The target was a putative endoribonuclease L-PSP from Lactobacillales.

Target sequence: MTNKMINSAQAPATVGPYSHSVLAGNTLYISGQLGLDPQSGEMKTTVEEQAKQAFINLGSILKEVEMTYDNVVKTTVFLQHMSDFSKINEIYGNYFSEVLPARSCVEVAKLPKDGLFEIEAVAVKG

Starting binder sequence: MSEERREELDDIAQEFLREYARLYKRYIAKIDDKETYKEAYELNRSIAILQALVREGKEKEALKQIRKVERKRKKFIRKLKRKLARVKRRNGLR

In silico complex, binder last:
């Protein structure tokens, strides 16, 4: 019933009109995560580095509500270049073991801050 | 820390986040400058630190962080009001 904004000090702080995530009941809706360094706010260089950092940022947000990557039930992956899919798929696979989330993967015209990779997720406790 | 106490402190953090949303709509988006976004970033990070301290059960540290957030927010609001007045003059909104 009560929706709560959940932010992590270990992920890049939000500035715009959004939260890192919102907890609604047992479900966490997580904003798209870019490969931004949480301390400097600067974008990592390669798509591989960006994906790894984005997953780290996602994990930091999950931890705030005592969830792990295995609580994630849905992802949407946004790529600047679909030619990166194979590399991204390998990195992505390292984070999910028991429950493989439902997934969409799409190529986009442009990501914020000229990013190469973005991932949004929905996680469920229980 | 009791579950009731944790919820009370978390409610304070939620109110800071709701207040931020109002500051964004009223001031930050209209001012739209790098210095303002940098201060917004630091304020939001301070609130996220509070959320972590509450979740970790660190009541003493959380109370200290509440005071820090309140001080930062008060100073930020004063700057926002000054900057918005300048923006309105520049855009001919008088």
């Amino acid at each position: 019933m009560t929706n709560k904004m959940i932010n992590s000090a270990q992920a890049p702080a939000t500035v715009g009109p959004y939260s890192h995530s919102v907890l609604a009941g047992n479900t966490l809706y997580i904003s798209g995560q870019l490969g931004l360094d949480p301390q400097s706010g600067e974008m990592k260089t390669t798509v591989e580095e960006q994906a790894k950092q984005a997953f780290i940022n996602l994990g930091s947000i999950l931890k705030e509500v005592e969830m792990t990557y295995d609580n994630v039930v849905k992802t949407t992956v946004f790529l600047q270049h679909m030619s990166d899919f194979s590399k991204i798929n390998e990195i992505y696979g390292n984070y999910f073991s028991e429950v493989l989330p439902a997934r969409s993967c799409v190529e986009v015209a442009k990501l914020p801050k000229d990013g190469l990779f973005e991932i949004e997720a929905v996680a469920v406790k229980g | 820390m009791s579950e009731e106490r944790r919820e009370e402190l978390d409610d304070i953090a939620q109110e800071f986040l709701r207040e931020y949303a109002r500051l964004y709509k009223r001031y930050i988006a209209k001012i739209d400058d790098k210095e303002t976004y940098k201060e917004a970033y630091e304020l939001n990070r301070s609130i996220a630190i509070l959320q972590a301290l509450v979740r970790e059960g660190k009541e003493k540290e959380a109370l200290k962080q509440i005071r820090k957030v309140e001080r930062k927010r008060k100073k930020f609001i004063r700057k926002l009001k000054r900057k918005l007045a300048r923006v309105k003059r520049r855009n001919g909104l008088r």

All structures and effects on binding were predicted by computer, and none was measured.

## Mutant 1

With Y20N in helix 1 and Y41L, A52Q and R55N in helix 2, predicted affinity was lower than for the starting binder, which remained the working design. The tyrosines' hydrogen bonds to the target backbone at V15 and P38 disappeared. Binder N55 hydrogen-bonded to target E64 but lacked the charge for arginine's salt bridge. Together these losses may have outweighed a new bond from binder Q52 to target Q10.

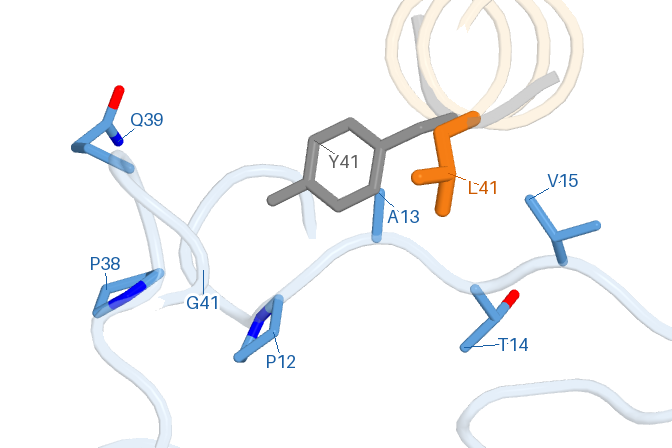
Y41L is shown with the old side chain gray, the new one orange and target residues blue, including A13, V15 and P38. Each close-up shows one of several predicted models, with close polar atoms joined by dashes; the discussion ignores those that don't recur across predictions.

## Mutant 2

The modelled interface deteriorated with L17N and Y20G in helix 1 and R45K and A52H in helix 2. Binder H52 gained a hydrogen bond to target E64, but the bond from position 20 was lost, and polar asparagine replaced leucine against target M5. Glycine may also have loosened helix 1.

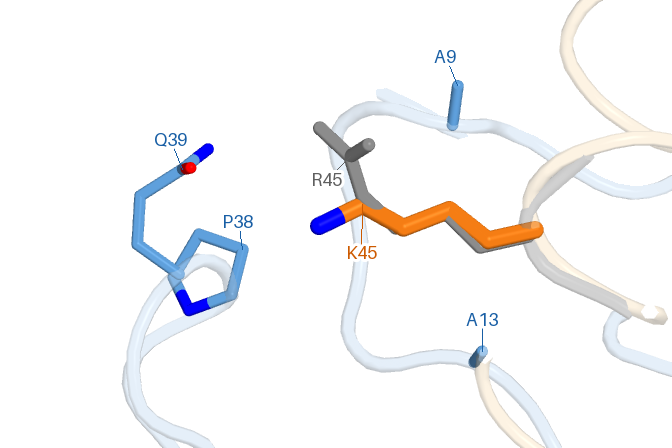
R45K is shown with target A9, A13, P38 and Q39.

## Mutant 3

L17Q, N44Q and R55Y were predicted to destabilize the complex severely. The binder could not be placed reliably, so its new contacts were unknown. The original residues had held separate sites on the target: L17 lay against M5, N44 in helix 2 bonded to the T14 backbone, and R55 paired with E64.

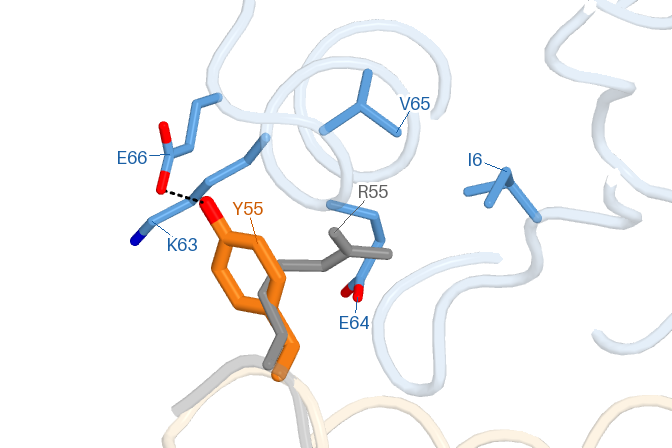
R55Y is shown with target I6 and K63 through E66.

## Mutant 4

Predicted affinity increased with K25L in helix 1 and L84Y in a loop, and this mutant became the working design. Neither position made lasting contact with the target before or after. Elsewhere, binder Q14 settled against target M5, and binder Y20 and Y24 against target V15. The benefit was perhaps indirect and could not be assigned to either replacement.

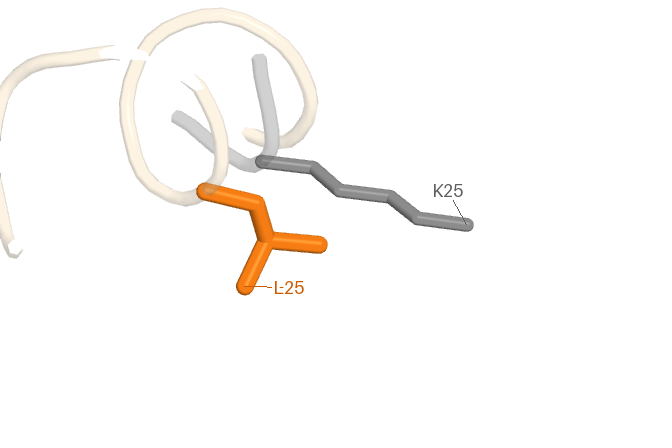
K25L is shown with no target residue near enough to draw.

## Mutant 5

Combining Q14K and L17Q in helix 1 with R45W and Q51L in helix 2 gave far lower predicted affinity. No dependable binding arrangement emerged. Binder Q14 and Q51 had hydrogen-bonded to the target backbone at M5, and Q51 also at N7. A glutamine side chain can both donate and accept such bonds, whereas lysine only donates and leucine does neither, a plausible part of the loss.

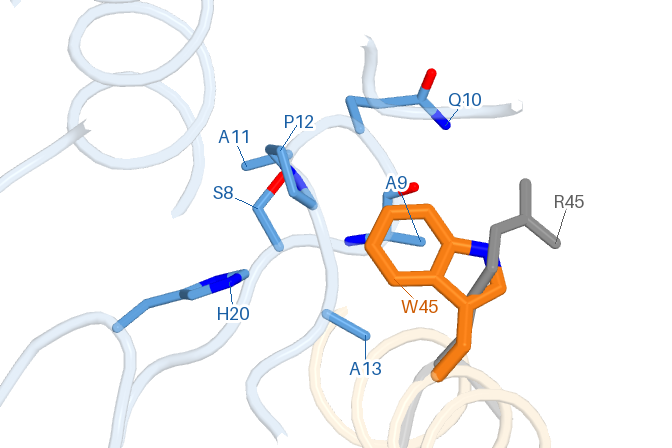
R45W, overlaid on the working design's pose, is shown with target S8 through A13 and H20.

## Mutant 6

K30P in helix 1 together with A52Q left predicted affinity essentially unchanged, and neither was kept. Binder position 30 stayed off the interface, while Q52 only grazed target A9, Q10 and E64, adding little to alanine's marginal contact.

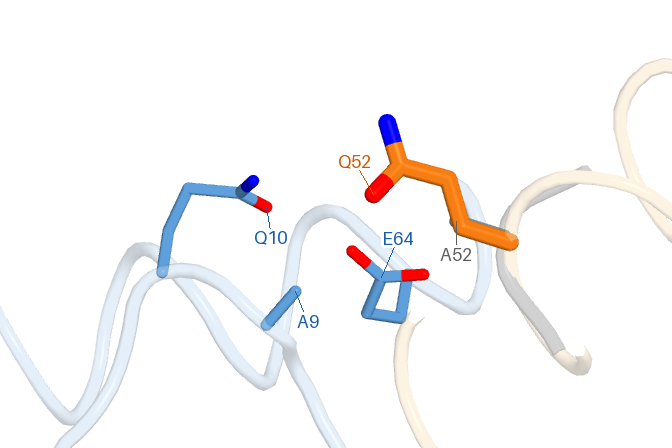
A52Q is shown with target A9, Q10 and E64.

## Mutant 7

The modelled interface held about level when A52Q was paired with F76L in helix 3, so the working design stood. This time binder Q52 hydrogen-bonded to target Q10, while position 76 remained out of contact. That bond brought no evident gain, perhaps because polar groups must give up bonds to water to pair with each other.

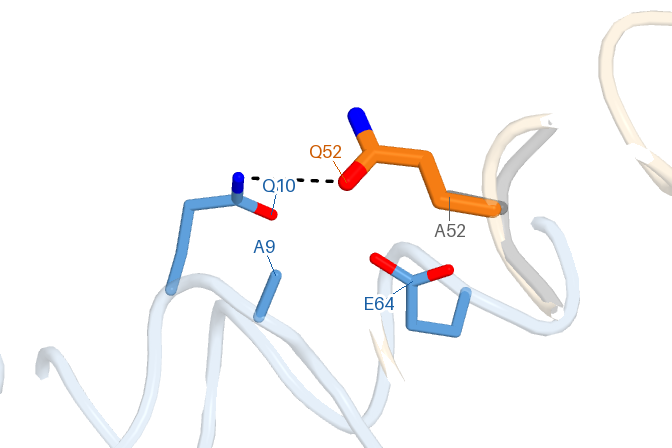
A52Q appears beside target A9, Q10 and E64.

## Mutant 8

With Y20D, A52Q and the helix 2 replacement E56K, the modelled interface improved, and all three entered the working design. Binder Q52 now bonded to both Q10 and E64 of the target. Neither D20 nor K56 engaged the target steadily, but binder A21, A40 and N44 gained packing against target P17, V15 and A13, respectively.

Binder Y20 and its contacts with target V15 were therefore dispensable here, which cautioned against blaming their loss alone in mutants 1 and 2. Closer seating and the added bonds may both have helped.

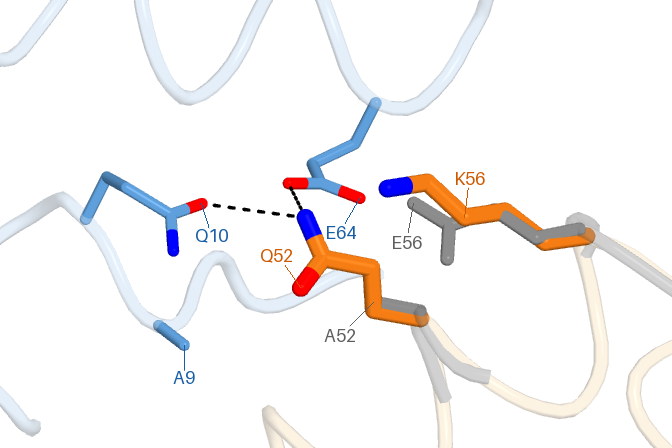
A52Q and E56K are shown with target A9, Q10 and E64.

## Mutant 9

Predicted affinity decreased sharply with E7K, D11P and A21L in helix 1, plus Q52L. Binder P11 lost aspartate's salt bridge to target K4, and L52 could not reproduce glutamine's bonds to target Q10 and E64. Binder R55 also released the target N7 backbone, although L21 still met target P17. Proline, which lacks a backbone amide hydrogen, may additionally have distorted the helix.

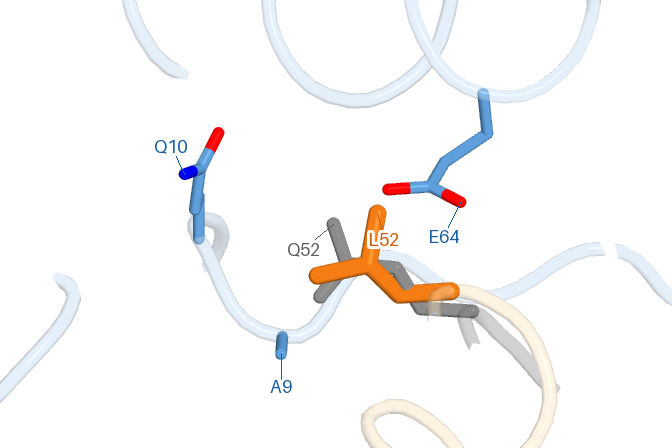
Q52L is shown with target A9, Q10 and E64.

## Mutant 10

R18M in helix 1, R45K and I49E in helix 2, and A85P in a loop were predicted to stabilize the complex and were carried forward. Binder M18 packed against target M5, which arginine had only brushed, a suitable pairing of flexible nonpolar side chains. Binder K45 bonded to target Q39, where arginine had bonded to the A9 backbone. Binder E49 remained peripheral and P85 out of contact. The methionine packing was a plausible contributor, though it was not tested alone.

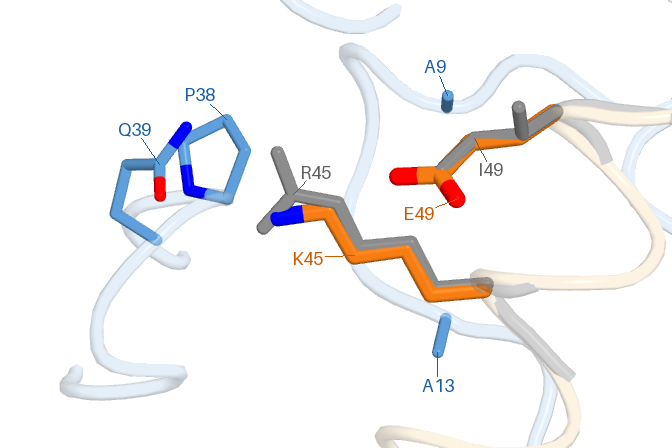
R45K and I49E are shown with target A9, A13, P38 and Q39.

## Mutant 11

The modelled interface deteriorated greatly with Y24I in helix 1, Q52R and R55A. Binder A55 lost the salt bridge to target E64 and the backbone bonds at N7 and E64. Binder R52 scarcely reached that glutamate, so a positive charge one turn away was apparently no substitute. Binder I24 still covered target V15 and G16, but neither it nor A21 packed against target P17.

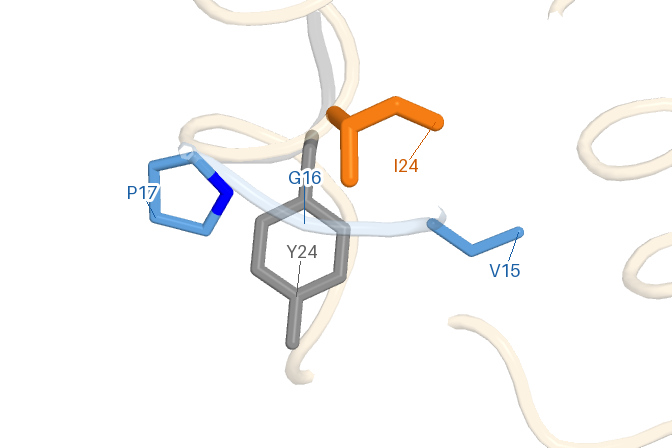
Y24I is shown with target V15, G16 and P17.

## Mutant 12

For L25V with N44H, predicted affinity was much lower. The shorter binder V25 largely withdrew from target P17, which L25 had come to rest against. Binder H44, however, preserved asparagine's packing with target A13 and T14 and its hydrogen bonds to T14. The contacts did not readily explain so large a drop.

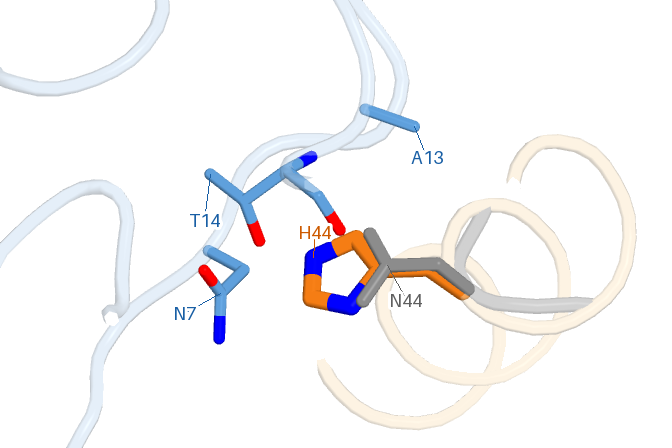
N44H is shown with target N7, A13 and T14.

## Mutant 13

Y41W and N44K, a turn apart in helix 2, were predicted to destabilize the complex. Tryptophan retained the packing against target P12, A13, V15 and G41 but lost tyrosine's backbone bonds at A13 and P38. Binder K44 gained bonds to the target backbone at G16 and Y18 while giving up packing with T14. This suggested that additional hydrogen bonds could not make up for the original pair's fit.

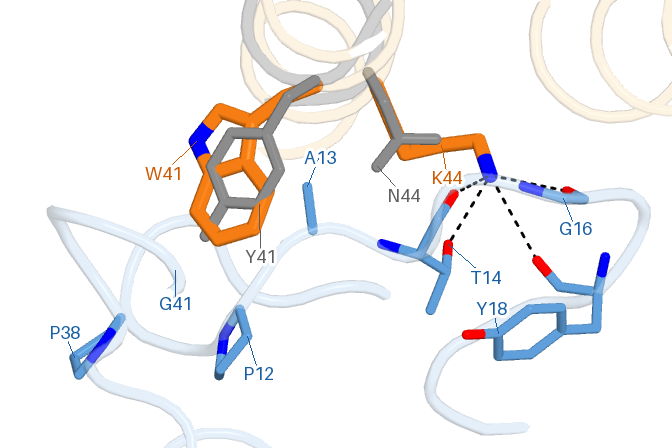
Y41W and N44K are shown with target residues including A13, T14, G16, Y18 and P38.

## Mutant 14

Predicted affinity decreased steeply with Y41D, N44L, Q51V and Q52E, all in helix 2. The resulting placement was too uncertain to assign contacts. The replacements removed the ring covering target P12, A13 and V15, along with amides bonded to target M5, N7, Q10, T14 and E64. Binder E52 might also have repelled target E64.

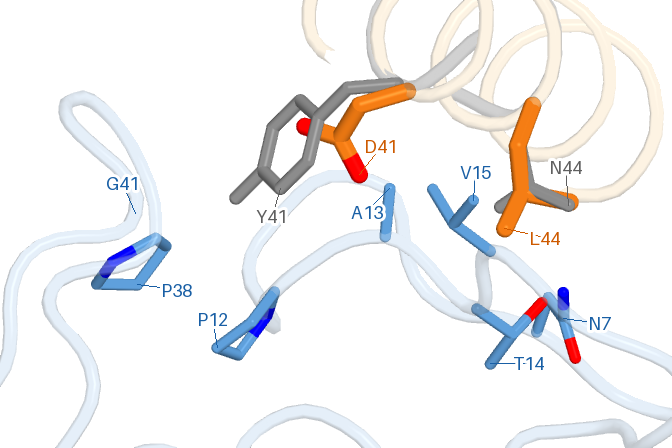
Y41D and N44L, overlaid on the working design's pose, are shown with target residues including P12 through V15 and P38.

## Mutant 15

With D11E, Q14M, A21Y and Q51M, the modelled interface deteriorated markedly. The methionines, similar to glutamine in size but lacking its amide, lost the bonds to the target backbone at M5 and N7. Binder E11 kept its charge yet lost the salt bridge to target K4, while Y21 maintained packing against target P17. Binder K45 shifted from target Q39 to the A9 and A11 backbone, apparently without offsetting these losses.

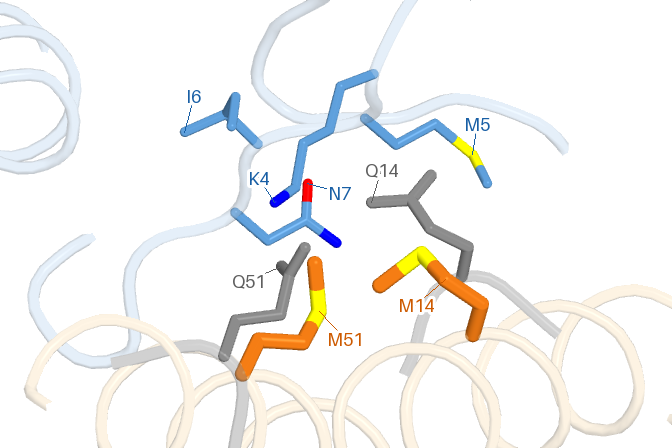
Q51M and Q14M are shown with target K4, M5, I6 and N7.

## Mutant 16

D11Y, Q14Y and N44F were predicted to destabilize the complex strongly. The salt bridge to target K4 and these positions' hydrogen bonds to target M5 and T14 vanished. Binder F44 packed more widely, reaching target N7 and H20, but the binder shifted, M18 lost its packing and Y41 lost part of its hold. Aromatic bulk seemed a poor exchange for these polar contacts.

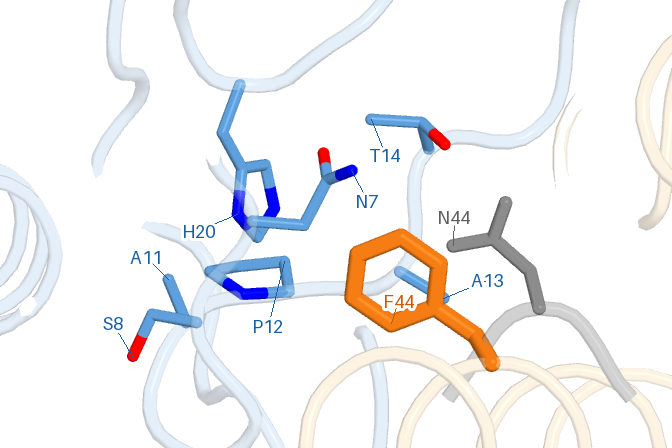
N44F is shown with target residues including N7, A13, T14 and H20.

## Mutant 17

Predicted affinity was far lower with Y24F, E49Q and R55Y. Binder Y55 merely skimmed target E64 and V65, losing arginine's salt bridge and backbone bonds. Binder F24 and A21 no longer packed against target P17, and position 49 stayed marginal. As in mutant 11, positions 24 and 55 changed together, so their costs could not be separated.

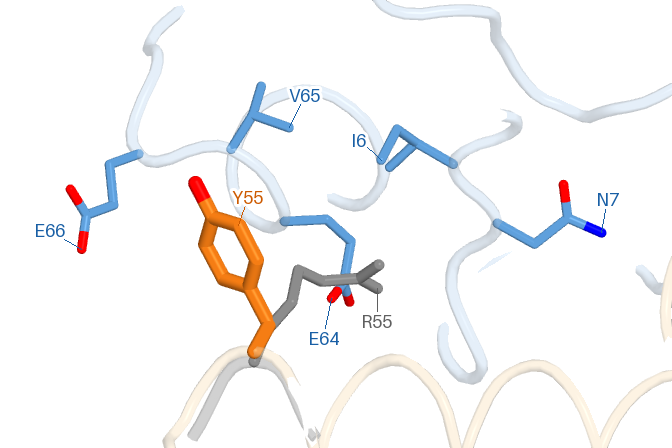
R55Y is shown with target I6, N7, E64, V65 and E66.

## Mutant 18

After E7Q and Y24T, predicted affinity decreased. Neutral binder Q7 lost the salt bridge that E7 had by then formed with target K4, and the small T24 hardly reached target V15, G16 and P17. Further losses followed, of binder A21 with target P17, Q52 with target E64, and R55 with target N7, suggesting a wider loosening.

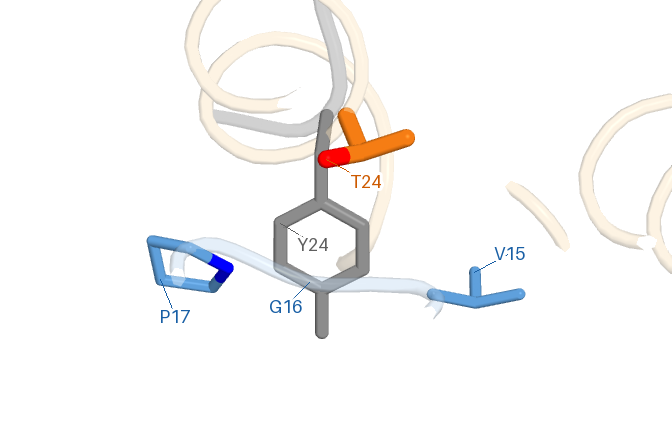
Y24T is shown with target V15, G16 and P17.

## The resulting design and the target's preferences

Mutant 10 was the best design overall, with far higher predicted affinity than the starting binder and a confidently modelled interface. It carried R18M, Y20D, K25L, R45K, I49E, A52Q, E56K, L84Y and A85P.

Final binder sequence: MSEERREELDDIAQEFLMEDARLYLRYIAKIDDKETYKEAYELNKSIAELQQLVRKGKEKEALKQIRKVERKRKKFIRKLKRKYPRVKRRNGLR

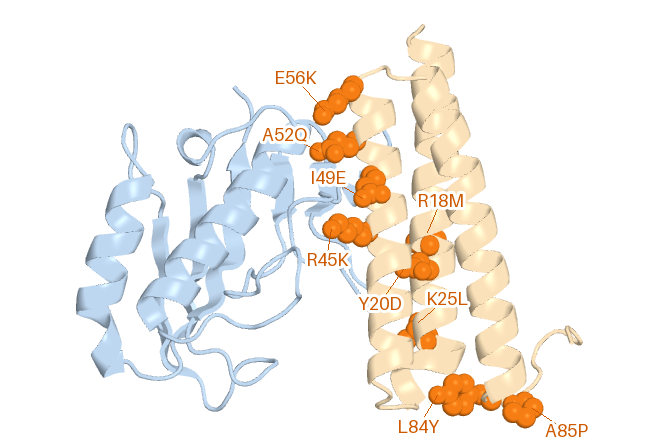
The final complex is shown with the target pale blue, the binder pale orange and side chains that differ from the start as orange spheres.

On helix 1, the predictions favored acidic E7, D10 and D11 around target K4, and nonpolar L17 and M18 against target M5. Binder A21, Y24 and L25 covered the target's V15 to P17 loop, helped by Y37 from helix 2. Of the residues tried at position 24, only tyrosine packed along that whole stretch.

They also favored side chains able to hydrogen-bond to exposed target backbone: binder Q14 and Q51 at target M5, Q51 also at N7, binder N44 at target T14, and binder Y41 at target A13 and P38. Further along helix 2, small A48 sat against target N7 through A9, K45 reached target Q39, Q52 linked target Q10 and E64, and positively charged R55 paired with target E64.

The predictions disfavored exchanging the amides at binder positions 14, 44 and 51 for nonpolar or bulkier groups, removing the acids near target K4, and replacing binder Y24, Y41 or R55, even where the substitute looked similar. Because every mutant combined replacements, these preferences were inferred from groups of changes and their modelled contacts.